A phenylalanine, with an arginine about a helical turn away on either side, marks a largely helical site on the target, a CYRIA/CYRIB Rac1 binding domain-containing protein from Caenorhabditis. The binder is a 93-residue minibinder. Every structure and binding effect described here is inferred by computation, not observed in an experiment.

Target sequence: MQMTAQLDELTGALNLITHPEELSEYNSLVDRFRALTRLLSPIIEMECMSDYDYILEVYDTAFGAGQRVINYDFPVATTKEEFAAMTANLKDVVNRMESVDRVLAFCFRNNFIRFY

Starting binder: SPPYEGMSNEELLEALLEQAIETIPDAEDAIEALEDLIATSDDERQKRGLKRRLRKKKKFKEDLEKLIEEGLETGDGEGFREEVKESYRAFRE

Backbone model:
């Protein structure tokens, strides 16, 4: 309960300095980032992915950048410029992860073709 | 178990051709996504690797399109299946 009250206070302080549109978009991007992570994590570990070294590198870099924004940058951000920059960075991360997903969709379908 | 179990050769060919044809839009999507990643990359080494993948994906699509055309002409389901397997192996190299 005490930690929840501290988190509520921090959330309230951020709301006082954040545009509602920016906060709404940021939260949506966080949700999408986490959904893409859950979707792509098991695919990335498949044996067929060893031939996609540069795609895996793009994913790893984007994942790391998204984690940095969510876990390190956002909790200490205090200005509109910082919130706008973090939203833009997370948007770029999500766009790149969505492109990785589109590239990898072919691998899923080829597994079905290979089952005779 | 595979959805193709117990099929005649003709039924197998039709099922595999349908699946192969449905793969073409996915290959086109992957090609577009690779082009986008290349266009937005700031890393020249990464770009070269992505460009290699793009060429392989385009060749696979072209080879699959040719195999689909040949499968429609020959009617040989077992032959079609073996050709797709071989094309996929070449794609992965």
């Amino acid at each position: 309960m005490q930690m929840t009250a501290q988190l509520d206070e921090l959330t309230g302080a951020l709301n006082l300095i954040t545009h509602p549109e920016e906060l709404s978009e940021y939260n949506s991007l966080v949700d999408r980032f986490r959904a893409l992570t859950r979707l792509l994590s098991p695919i990335i570990e498949m044996e067929c992915m060893s031939d996609y070294d540069y795609i895996l590198e793009v994913y790893d870099t984007a994942f790391g950048a998204g984690q940095r924004v969510i876990n390190y940058d956002f909790p200490v951000a205090t200005t509109k410029e910082e919130f706008a920059a973090m939203t833009a960075n997370l948007k770029d991360v999500v766009n790149r992860m969505e492109s990785v997903d589109r590239v990898l969709a072919f691998c899923f379908r080829n597994n079905f073709i290979r089952f005779y | 178990s595979p959805p193709y179990e117990g099929m005649s050769n003709e039924e197998l060919l039709e099922a595999l051709l349908e699946q192969a044809i449905e793969t073409i839009p996915d290959a086109e999507d992957a090609i577009e996504a690779l082009e986008d990643l290349i266009a937005t990359s700031d890393d020249e080494r990464q770009k070269r690797g992505l460009k290699r993948r793009l060429r392989k994906k385009k060749k696979f699509k072209e080879d699959l399109e040719k195999l689909i055309e040949e499968g429609l002409e020959t009617g040989d389901g077992e032959g079609f299946r073996e050709e797709v397997k071989e094309s996929y192996r070449a794609f992965r190299e």

Each trial makes swaps in the baseline, the best binder so far. Residues belong to the binder unless identified as the target's.

How does R53Q, in helix 2, change binding when the starting design has no reliable placement on the target? It boosts predicted binding and becomes the baseline. Q53 hydrogen-bonds to the backbone of target D51, where a shorter, neutral amide may fit better than arginine.

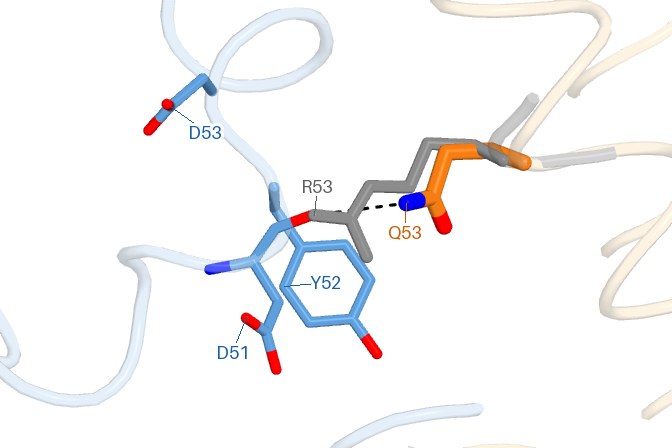
R53Q near target D51, Y52 and D53, with the old side chain gray, the new one orange and target residues blue. Throughout, dashed lines are the polar contacts of just the one model drawn; the text goes by what most predictions agree on, which may be fewer bonds.

In helix 1, D29 forms a salt bridge with target R102, and L37 rests against target R96 and S99. Does binding go down after D29Y/L37E? Yes, predicted binding falls sharply, and no dependable complex emerges. Losing the charge pair or putting a charge at a packed position could be responsible.

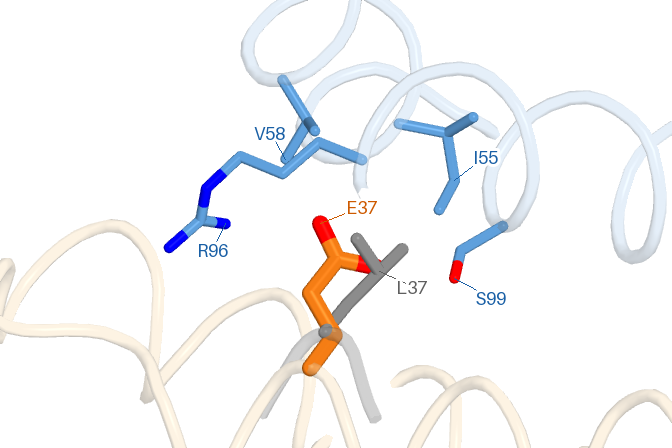
L37E overlaid on the baseline pose, near target I55, V58, R96 and S99.

Q46, in helix 2, hydrogen-bonds to target E57 and touches target V58. Could Q46H cost the binder some grip? Yes, the modelled grip loosens and the placement becomes uncertain. A rigid ring may be a poor substitute for glutamine's flexible reach.

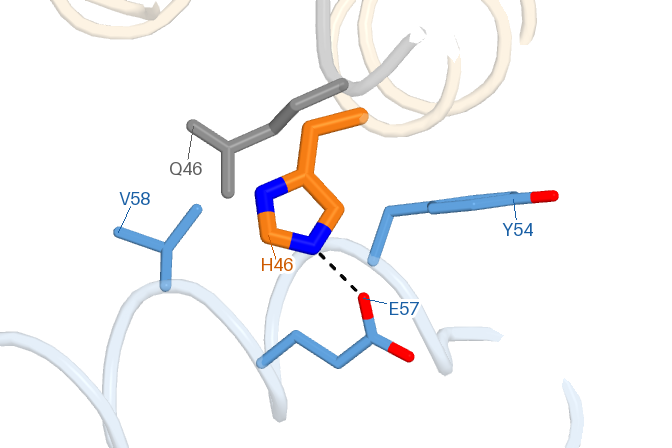
Q46H beside target Y54, E57 and V58.

What does D29E do by lengthening the acid paired with target R102? It leaves predicted binding about as is, and D29 stays. E29 only grazes that arginine, and E32 loses its salt bridge to it, suggesting some latitude in these charge pairs.

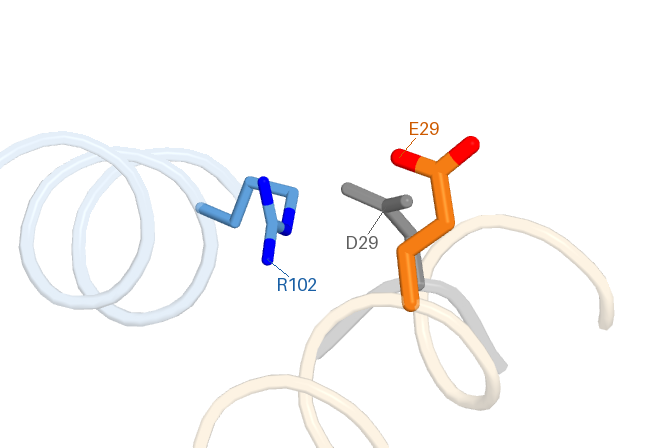
D29E beside target R102.

Along helix 1, D26 touches target F106, while A33 sits against target S99 and R102 and D36 skims both. Is binding lower after D26S/A33D/D36N? Yes, it is predicted to be far lower, with no settled placement. Crowding an acid into alanine's small space is a plausible cause, though no swap is isolated.

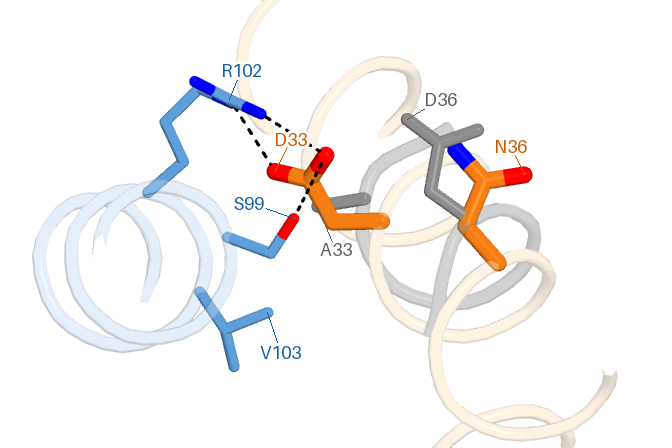
A33D and D36N near target S99, R102 and V103.

L37 lies against target R96 and S99, whereas R81, in helix 3, has no lasting partner. Could L37Y/R81D weaken the grip? Yes, the computed grip loosens greatly, leaving no clear binding arrangement. Tyrosine may be too bulky here, although the charge reversal could also matter.

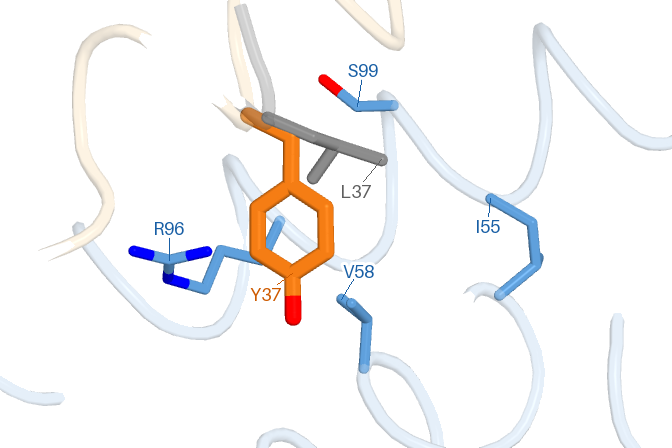
L37Y overlaid on the baseline pose, near target I55, V58, R96 and S99.

F60, in helix 2, leans on target F106. How does F60R change binding? It erodes predicted binding, and the binder's position becomes doubtful. A charged side chain probably cannot replace the hydrophobic contact between two rings.

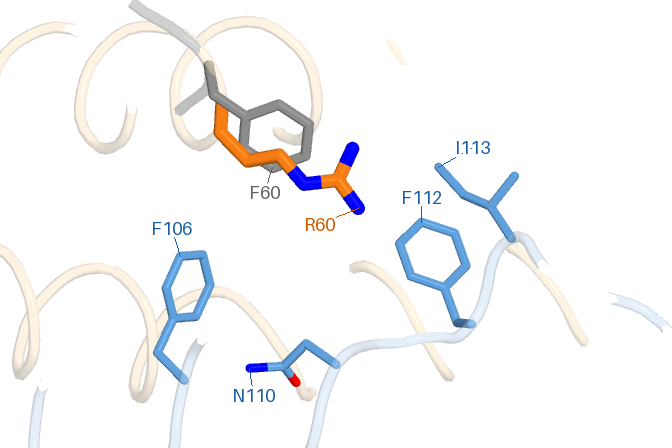
F60R near target F106, N110, F112 and I113.

L37 touches target R96 and S99, R45 in helix 2 meets target Y54 and pairs with target E57, and Q53 bonds to target D51. Does binding drop with L37A/R45F/Q53M? Yes, it is expected to drop, and the model finds no firm placement. Reduced packing and the loss of two polar links may each contribute.

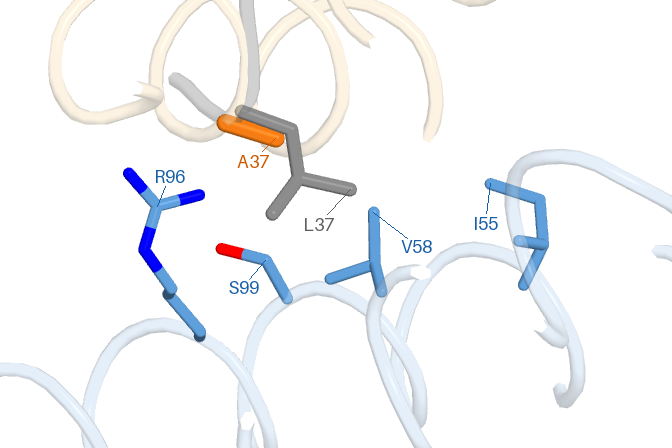
L37A overlaid on the baseline pose, near target I55, V58, R96 and S99.

Q19, in helix 1, rests on target F112. Could Q19Y cost some grip? No, the predicted grip tightens, and the swap joins the baseline. Y19 hydrogen-bonds to target N110 and the binder shifts, parting L50 from target Y54 and K85 from target Y116. Tyrosine's longer reach may allow a better overall seating.

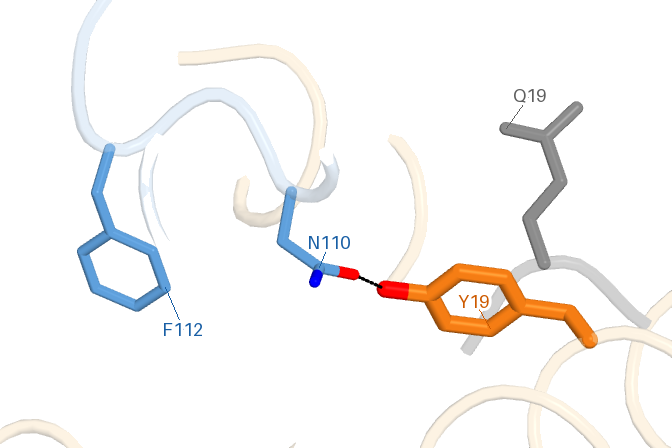
Q19Y beside target N110 and F112.

A30, in helix 1, lies against target F106. What does A30S do to binding? It severely erodes computed binding, with no trustworthy complex left. Even one added hydroxyl seems unwelcome in this close, nonpolar contact.

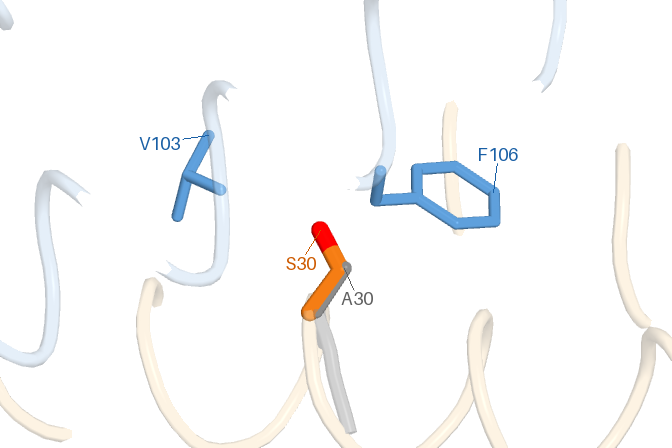
A30S beside target V103 and F106.

T23, in helix 1, just brushes target F106 and N110. Does binding go down after T23M? Yes, predicted binding falls steeply, and the binder has no definite placement. The light original contacts do not explain so large a loss.

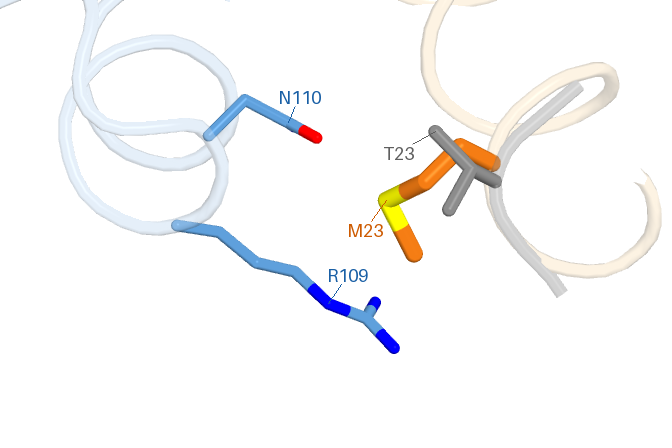
T23M beside target R109 and N110.

A27, also in helix 1, touches target F106. Could A27G loosen the grip? Yes, the modelled grip becomes much weaker and the docking uncertain. Glycine removes the contacting methyl group and tends to destabilize helices, and either effect could explain this.

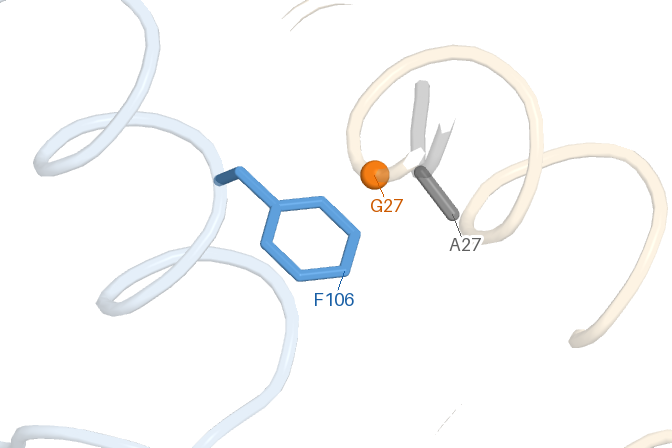
A27G overlaid on the baseline pose, beside target F106.

Q46 now touches target Y54 and V58 and bonds to target E57, while R89, in helix 3, has no regular partner. How does Q46H/R89D affect binding? It erodes predicted binding. H46 keeps the hydrogen bond, D89 stays unengaged and L37 gains target V100, but the links from E32 to target R102 and from T40 to target R96 break. Since Q46H also fares worse alone, histidine is the likelier cause.

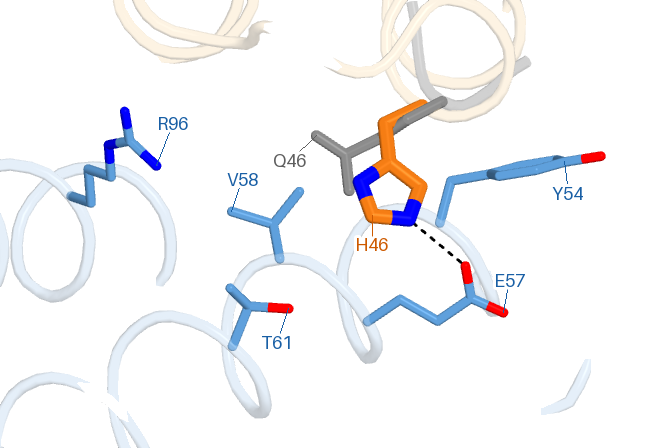
Q46H among target Y54, E57, V58, T61 and R96.

T23 brushes target F106 and N110, D26 pairs with target R109, and both D26 and helix 2's K57 touch target F106. Is binding lower after T23M/D26Y/K57V? No, predicted binding rises instead, and all three swaps enter the baseline.

All three new side chains meet target F106. M23 also lies against target R109 and N110, and Y26 against target A105 and R109. Elsewhere P3 reaches target F115, and Y4 and L16 reach target Y116, while Q46 loses target Y54 and E57 and F60 loses target F112. A broader hydrophobic patch may be the gain. Because T23M alone does so poorly, methionine appears to depend on its neighbors.

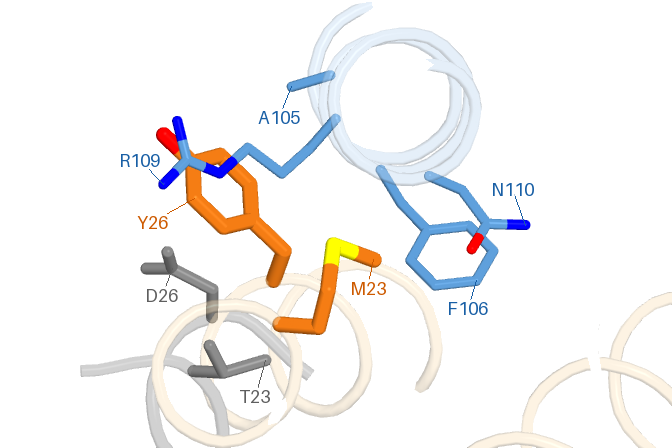
D26Y and T23M near target A105, F106, R109 and N110.

Y26 covers target A105, F106 and R109, and R92, in helix 3, forms a salt bridge with target D51. Could Y26M/R92M cost some grip? Yes, the computed grip loosens. M26 keeps the same partners, M92 meets target R114 and E22 meets target R109, but P3, Y4 and L16 let go of the target's last two residues. A broad ring may seat the helix better, though the two swaps are not separated.

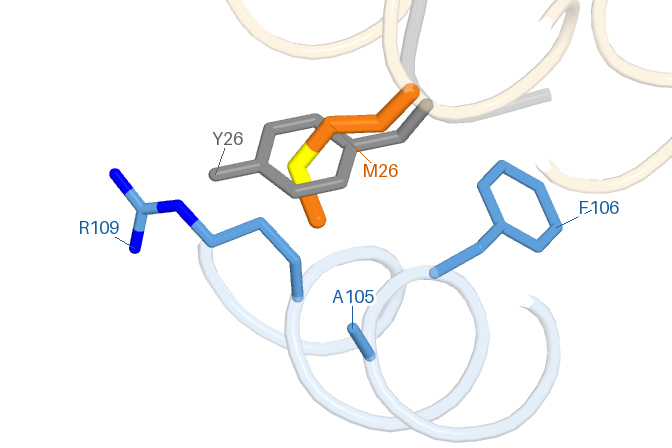
Y26M beside target A105, F106 and R109.

In helix 1, M23 touches target F106, R109 and N110, while D36 and T40 hydrogen-bond to target S99 and R96, respectively. How does M23F/D36S/T40D change binding? It leaves predicted binding roughly level, and the baseline stands. F23 lies against target N110 and F112, and both hydrogen bonds give way to simple contact, faint for S36. Y4 and L16 move from target Y116 to target R114, and P3 leaves target F115. Gains and losses may cancel.

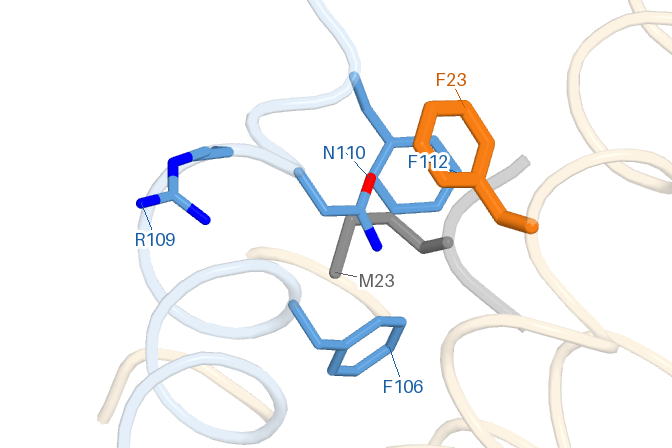
M23F near target F106, R109, N110 and F112.

A30 touches target F106, Q46 meets target V58 and bonds to target R96, and K85, in helix 3, bonds to the backbone of target Y116. Does binding fall with A30Q/Q46Y/K85I? Yes, it is predicted to fall a long way, with no convincing placement. Given the A30S result, crowding at position 30 is a likely contributor, but the other swaps may add to it.

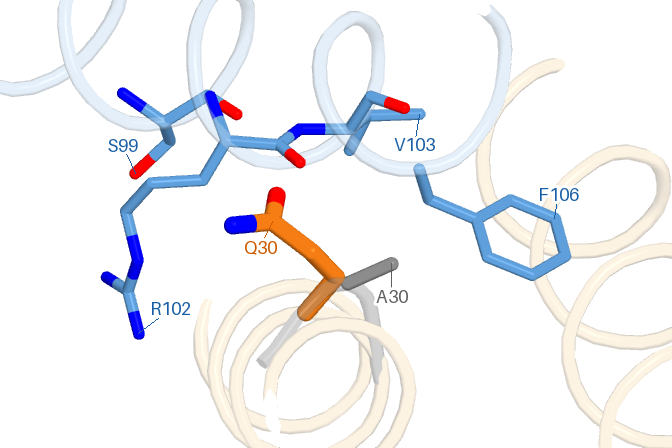
A30Q overlaid on the baseline pose, near target S99, R102, V103 and F106.

In helix 3, V84 touches target I113 and R92 pairs with target D51. Could V84F/R92M weaken the grip? No, the modelled grip tightens, and both swaps are kept. F84 stays on target I113, and M92 settles against target D51 and Y52. Y19 gains a hydrogen bond to the backbone of target F112, while Q53 loses touch with target Y52. Fuller nonpolar packing may outweigh the lost salt bridge, but neither swap can be credited alone.

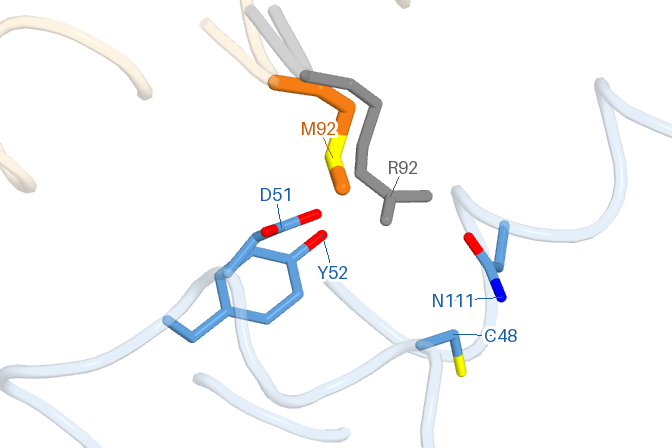
R92M near target C48, D51, Y52 and N111.

Which design comes out best overall? It carries Q19Y/T23M/D26Y/R53Q/K57V/V84F/R92M, and it is predicted to bind far better than the start, through a confidently modelled interface.

Final binder: SPPYEGMSNEELLEALLEYAIEMIPYAEDAIEALEDLIATSDDERQKRGLKRQLRKVKKFKEDLEKLIEEGLETGDGEGFREEFKESYRAFME

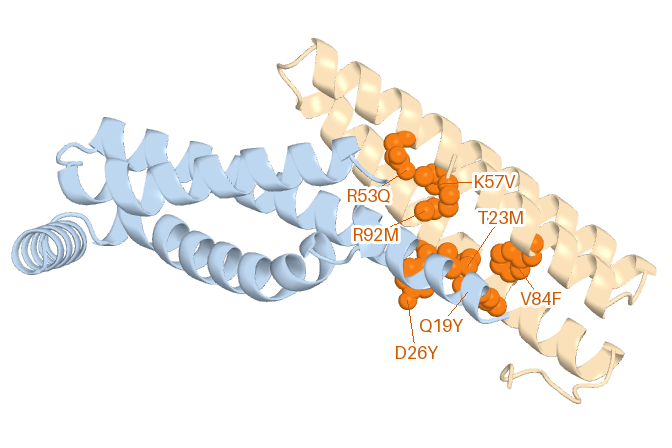
The whole final complex, with the target pale blue, the binder pale orange and side chains that differ from the start as orange spheres.

What does this target want from a binder? The predictions favor a nonpolar enclosure around target F106, with small alanines at 27 and 30, an aromatic ring at 60, and M23, Y26 and V57 as a set. Toward the target's C terminus, they favor tyrosine at 19, which both packs and hydrogen-bonds to the backbone, with F84, K85 and Y88 against target I113. At the other end, leucine at 37 and glutamine at 46 suit the surface around target V58 and R96. Complementary charges line the edge, where E22 meets target R109, D29 and E32 meet target R102, and R45 meets target E57.

The predictions disfavor glycine at 27, larger polar side chains at 30, histidine at 46, arginine at 60 and methionine at 23 on its own. Replacing A33 or L37 also looks risky, although that evidence comes only from combined swaps.